Q: The target is a DUF3906 domain-containing protein from Bacillales, with this sequence: MQRYLFEYKILPTGETSEFSHVAASEEEARQSIKERVADLEFVEPEEVEIGTLLRTLDASKQYYECEGCT

The starting minibinder is: SNSPAFQAKVKIVTRKVYIIMRAEVHRRLAAAGITDPFERIRFLMEQVAEVRKKAAAIVQAVGREDGASLPQSREVLRRKS

This is the structural model for those sequences.
């Protein structure tokens, strides 16, 4: 399990931001992030564009408590 | 009642509430000045959870008060004026 940090864009507004998710693979993370971002941004999943993978991090407990970001 | 016109009204109110709440969350995020992307995500998740509880309460109130008019929903939307 690794943490993947992606850039995303909200198409109706053009706003961009970043979101991370712990997953077994990059592909799983990309799909999960799309749905989670849509929920967080109050838009439809089709209105979310997942962009560049910015970072891949070990899911160990160094300085991130974002494991509850589900 | 749960007529089609009522359900369409609930959907319209729900979308307007979500638009307002999204703007509030993004405003709070910008005001917080957080630069670390993981801390920004944690903050975002906490704020969205809070505003979704408020939005659900507003939508439930609309569903109960539809026949009498929508005063509480109107108060939320009237802030745009």
């Amino acid at each position: 399990m690794q943490r993947y940090l992606f850039e995303y864009k909200i198409l109706p507004t053009g706003e961009t931001s970043e979101f991370s998710h712990v997953a077994a693979s990059e592909e799983e993370a990309r799909q999960s992030i799309k749905e989670r971002v849509a929920d967080l941004e109050f838009v439809e999943p089709e209105e979310v564009e997942i962009g560049t993978l910015l970072r891949t991090l070990d899911a160990s407990k160094q300085y991130y408590e974002c494991e509850g970001c589900t | 009642s749960n007529s089609p016109a009522f359900q369409a009204k609930v959907k319209i109110v729900t979308r307007k509430v979500y638009i307002i709440m999204r703007a509030e969350v993004h405003r709070r995020l910008a005001a917080a000045g957080i630069t670390d992307p993981f801390e920004r995500i944690r903050f975002l998740m906490e704020q969205v959870a809070e505003v979704r509880k408020k939005a659900a309460a507003i939508v439930q109130a609309v569903g109960r008060e539809d026949g009498a008019s929508l005063p509480q929903s109107r108060e939320v939307l009237r802030r745009k004026s």

A: All structures and binding outcomes here are predictions from modelled interfaces, not measurements.

Q: Would the binder's I41Q variant bind the target better or worse than the starting sequence?

A: Better, by prediction. Ile41, in helix 2, rests against the target's strand residues Glu18, Phe19 and Ser20. Glutamine gives up Glu18 but keeps the others, adding hydrogen bonds to both the backbone and side chain of Ser20. Its amide probably satisfies polar groups that isoleucine can only cover. This variant becomes the parent sequence.

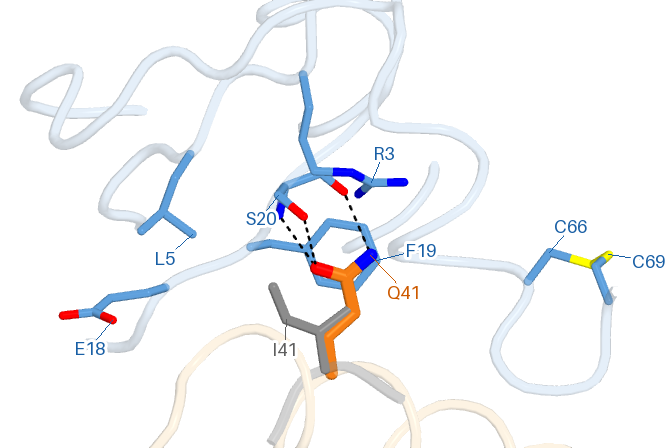
I41Q, with the old side chain in gray, the new in orange, and target residues including Glu18, Phe19 and Ser20 in blue. Only one of the repeated predictions is pictured each time, with dashes for its possible hydrogen bonds; a bond that most other predictions lack is treated as absent in the text.

Q: Is F38L deleterious to binding?

A: No, it is predicted to be neutral. In helix 2, Phe38 lies against the target's Arg3, Leu5, Ser20, Arg55 and Leu57. Leucine retains only Arg3 and Leu57, and binder Arg52 stops packing against target Asp39. A fairly large hydrophobic side chain apparently suffices, but without a gain the parent sequence keeps Phe38.

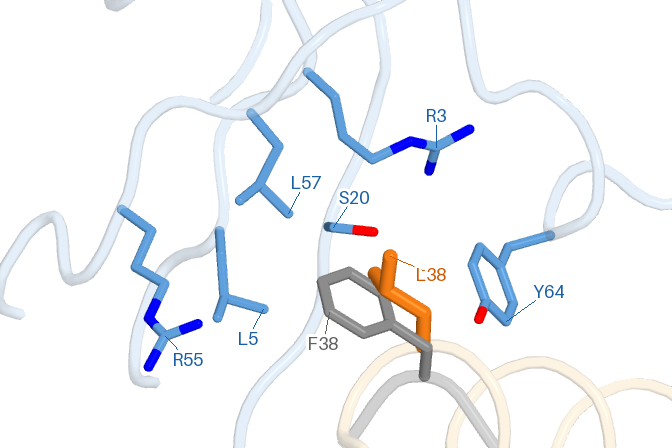
F38L beside target Arg3, Leu5, Ser20, Arg55 and Leu57.

Q: Is binding lower or higher after R15V?

A: Essentially the same in the model. Neither arginine nor valine makes a lasting target contact from this helix 1 position, which may be why losing the charge matters little. Arg15 stays.

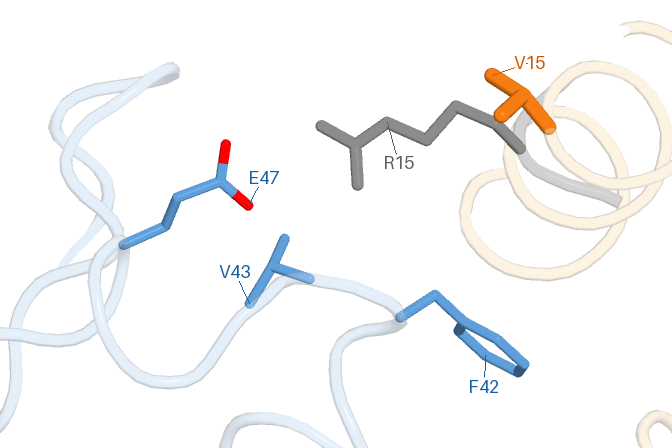
R15V with target Phe42, Val43 and Glu47.

Q: True or false: relative to the parent sequence, M21W would favor binding.

A: False; it is expected to disfavor binding. Met21 in helix 1 touches the target's loop residue Phe42, while tryptophan finds no steady partner. Binder residues Thr14, Arg15 and Tyr18 gain contacts around target Glu41 and Phe42, as the binder's Arg22, His26 and Val51 lose some there. The bulky ring may shift how the binder sits. Met21 is kept.

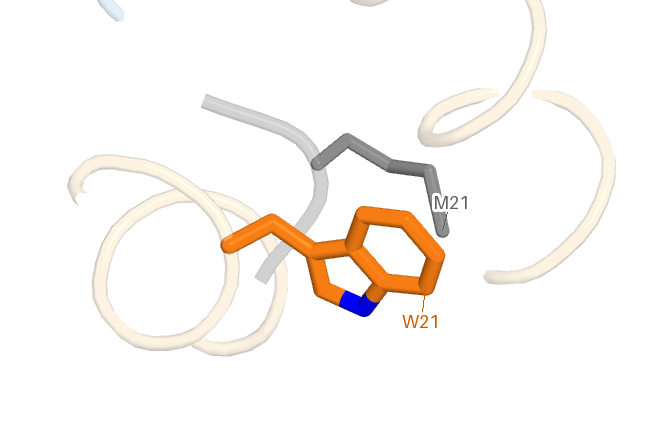
M21W, with the old binder laid onto the new pose.

Q: Would the Y18Q variant bind better or worse than the parent sequence?

A: Far better, the prediction says. Both side chains reach from helix 1 to target Phe42. Elsewhere, binder Arg15 gains a hydrogen bond to that residue's backbone, while binder Val51 and Arg52 lose packing against target Phe42 and Asp39, respectively. Slimmer glutamine may let the loop settle more comfortably, though the contacts hardly explain so large a gain. Y18Q joins the parent sequence.

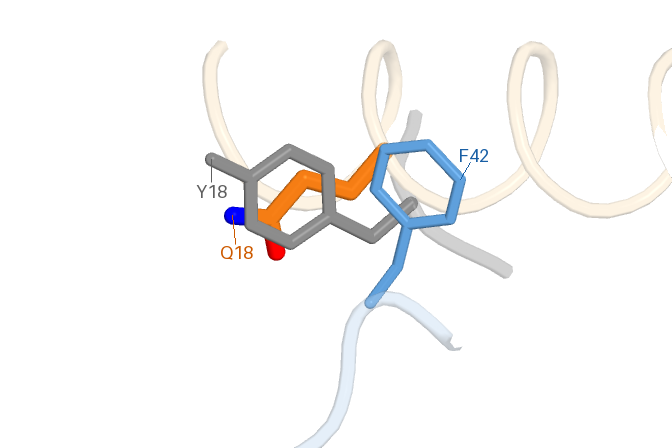
Y18Q next to target Phe42.

Q: Is M45W deleterious to binding?

A: Yes, it is computed to be deleterious. Met45 in helix 2 meets target Phe19 and Leu40. Tryptophan keeps both and also reaches target Arg36, Cys66 and Cys69, but binder Arg15 loses its hydrogen bond to the loop. Touching more need not mean fitting better, and flexible methionine may suit this hydrophobic patch more than a rigid ring does. Met45 remains.

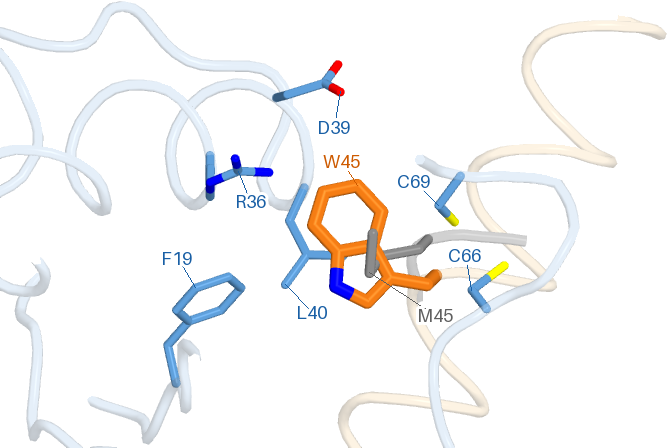
M45W among target Phe19, Arg36, Leu40, Cys66 and Cys69.

Q: Does E39M make binding lower or higher?

A: Neither; predicted binding is about the same. Glu39 in helix 2 has no stable target contact, whereas methionine leans on target Glu67. A nonpolar chain probably gains little beside a charged residue, and the mutation is not carried forward.

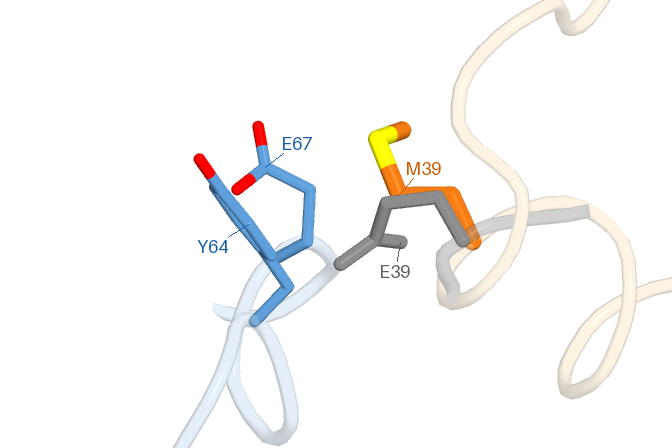
E39M near target Tyr64 and Glu67.

Q: True or false: Q41N would favor binding.

A: False; modelled binding is far worse. Asparagine still touches target Phe19 and hydrogen-bonds to the side chain of target Ser20, but it loses the packing against that serine and the bond to its backbone. One methylene shorter, it seems unable to bring the same amide close enough to the strand. Gln41 stays.

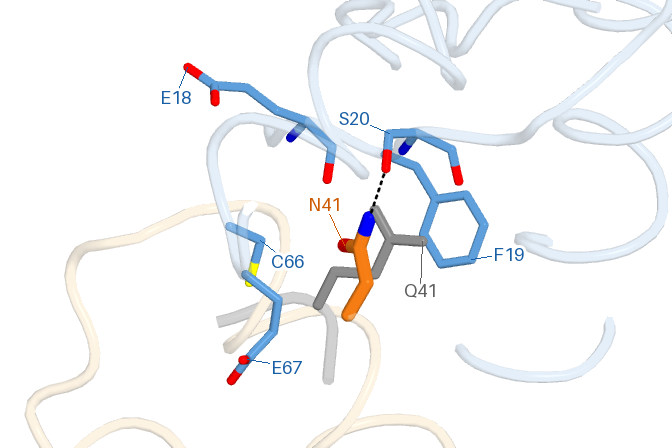
Q41N facing target Glu18, Phe19 and Ser20.

Q: Would the Q72E variant bind better or worse?

A: Neither; it is predicted to bind about as well. Position 72 is in the binder's helix 3, where neither residue engages the target, so the new charge has no evident partner. The parent sequence is unchanged.

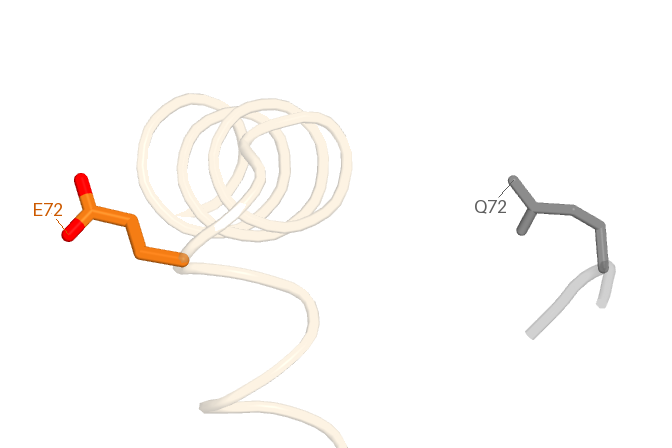
Q72E, with the old binder superimposed on the new pose.

Q: Does M21Q harm binding?

A: Yes, according to the prediction. Glutamine touches target Phe42 just as methionine does, so the contacts alone do not explain the drop. A polar amide is plausibly a poorer neighbor for this part of the ring than a nonpolar, sulfur-bearing chain. The binder keeps Met21.

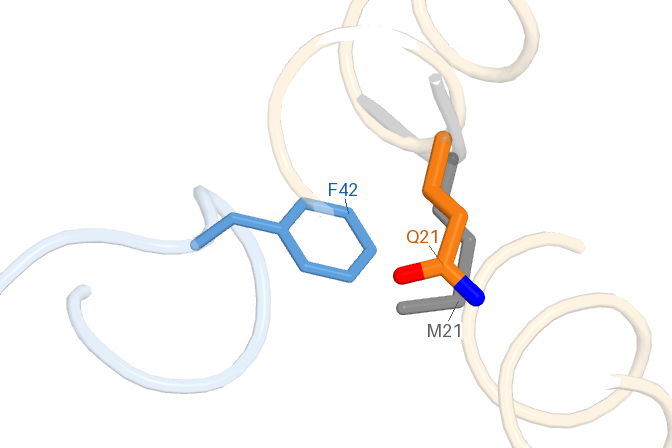
M21Q alongside target Phe42.

Q: Is binding lower or higher after R42D?

A: Lower, as computed. The binder's Arg42, in helix 2, only grazes target Cys66, and aspartate makes no persistent contact. So faint a contact explains little, but the reversed charge may be unwelcome near target Glu65. Arg42 is retained.

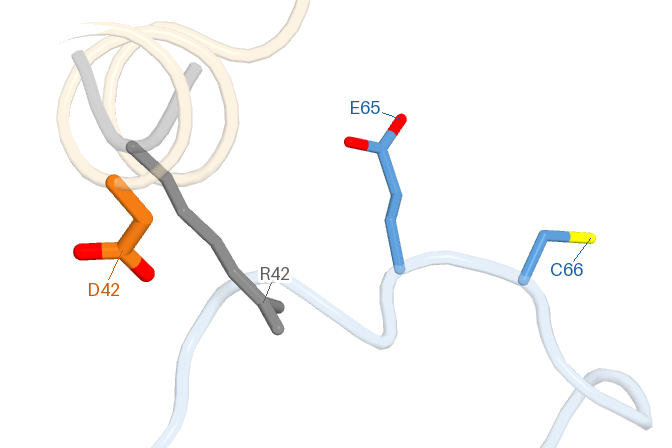
R42D with target Glu65 and Cys66.

Q: True or false: E39W would favor binding.

A: False; expected binding is essentially unaffected. Where glutamate has no regular partner, tryptophan just brushes target Glu65 and Cys66, and binder Phe38 picks up target Tyr63. As with methionine, these peripheral contacts seem to add little. Glu39 stays.

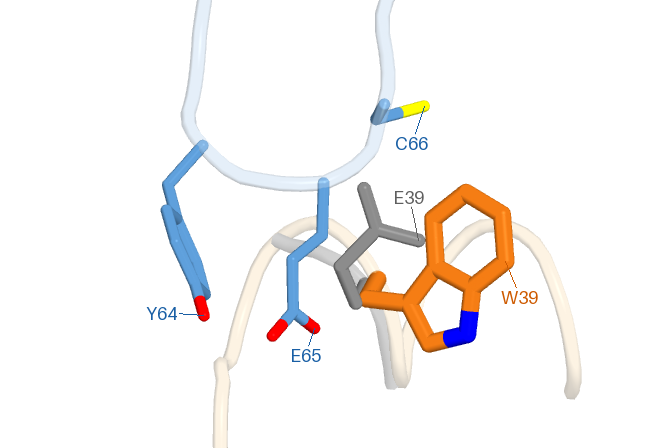
E39W near target Tyr64, Glu65 and Cys66.

Q: Would the H26Y variant bind better or worse than the parent sequence?

A: Far worse in the model. His26 in helix 1 hydrogen-bonds to target Glu41, but so does tyrosine, and binder Phe38 even gains a contact with target Tyr63. No lost contact accounts for the fall. The longer side chain may preserve the bond only with awkward geometry. His26 is kept.

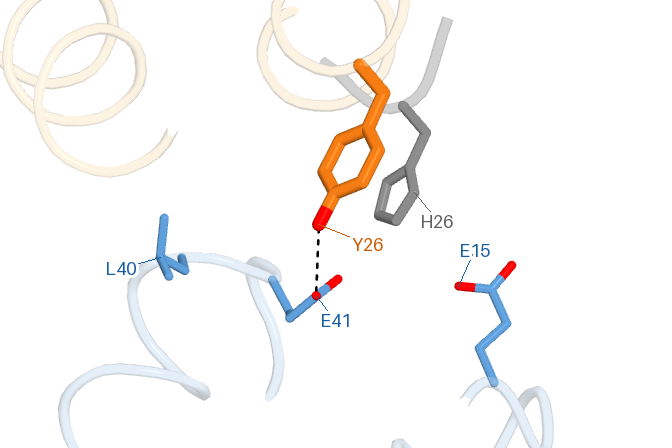
H26Y beside target Glu15, Leu40 and Glu41.

Q: Is R22K deleterious to binding?

A: Yes, and the predicted loss is large. From helix 1, both arginine and lysine hydrogen-bond to the backbone of target Glu41 and lie against target Phe42, so the cause is not obvious. Arginine's flat guanidinium group can stack on rings and donate hydrogen bonds in several directions, and lysine's charge alone may not replace that. Arg22 remains.

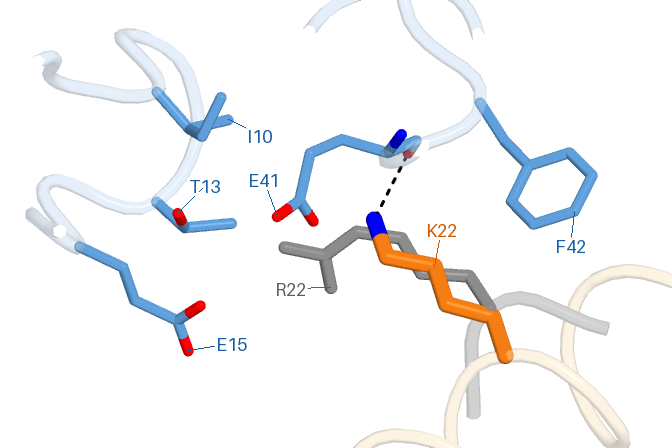
R22K with target Glu15, Glu41 and Phe42.

Q: Does K80V leave binding lower or higher?

A: Much higher, by prediction. Neither residue holds a target contact from this site in helix 3. Elsewhere, binder Arg22 gains packing against target Glu41, while binder Arg15 loses its bond to target Phe42 and binder Met45 leaves target Phe19. These shifts do not clearly explain the gain, which may be an indirect effect on the binder's fold or pose. K80V enters the parent sequence.

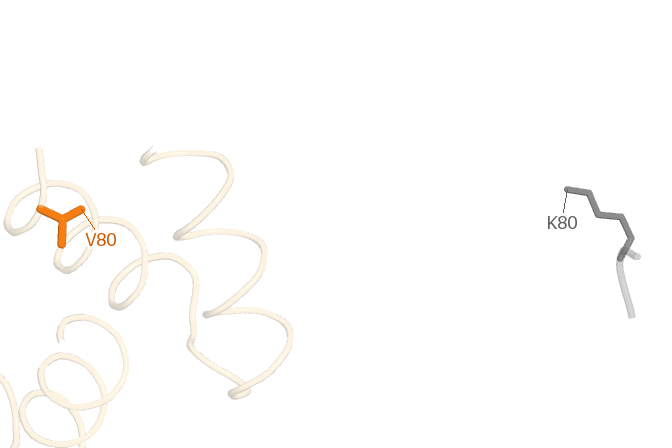
K80V, with the old binder overlaid on the new pose.

Q: True or false: relative to this parent sequence, F38V would favor binding.

A: False; it is predicted to weaken binding. Phe38 covers target Arg3, Leu5, Ser20 and Leu57, whereas valine only skims Arg3, Ser20, Leu57 and Tyr64. Binder Met45 also gains a contact with target Glu67. Leucine is tolerated in the earlier variant, so valine is probably too short to reach these strands. Phe38 stays.

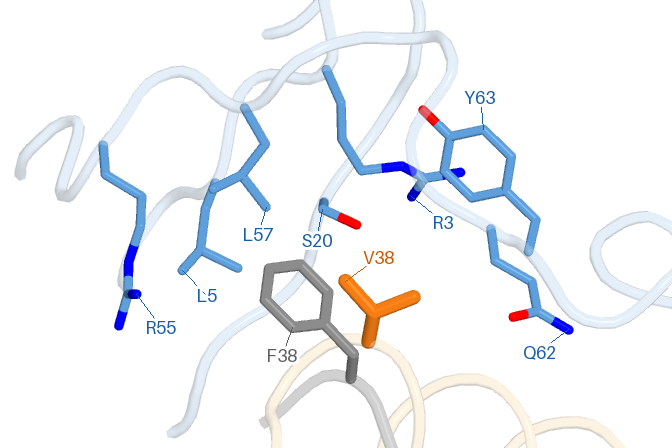
F38V opposite target Arg3, Leu5, Ser20 and Leu57.

Q: Which variant ranks highest overall?

A: The one combining I41Q, Y18Q and K80V, which has a confidently modelled interface and is predicted to bind far better than the start. Its sequence is: SNSPAFQAKVKIVTRKVQIIMRAEVHRRLAAAGITDPFERQRFLMEQVAEVRKKAAAIVQAVGREDGASLPQSREVLRRVS

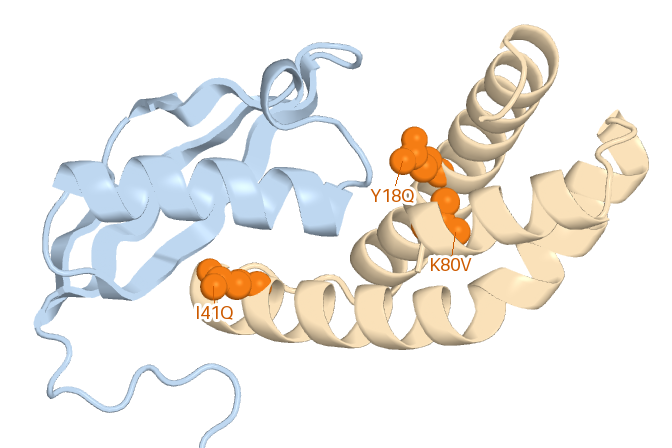
The whole final complex, with the target pale blue, the binder pale orange and the side chains that differ from the start as orange spheres.

Q: What does this target want from a binder?

A: The predictions favor a close fit in two regions. Along the target's strands, they favor glutamine at binder position 41, long enough to bond with both backbone and side chain of target Ser20. Binder position 38 calls for a sizeable hydrophobic residue, phenylalanine or leucine, against target Arg3 and Leu57.

Around the target's helix and adjoining loop, they favor surrounding target Phe42 with the binder's Gln18, Met21, Arg22 and Val48, and covering target Leu40 with the binder's nonpolar Leu44, Met45 and Val48. Nearby acids have polar partners: binder Arg22 forms salt bridges with target Glu15 and Glu41, binder His26 hydrogen-bonds to the same Glu41, and binder Arg52 pairs with target Asp39. The roles of Leu44, Val48 and Arg52 rest on modelled contacts alone. Away from the interface, valine is preferred to lysine at binder position 80, for unclear reasons.

On the binder, the predictions argue against shortening to asparagine at 41 or valine at 38, bulky rings at 18, 21 and 45, a polar amide at 21, and aspartate at 42. They also strongly disfavor lysine at 22 and tyrosine at 26, even though both keep their target partners.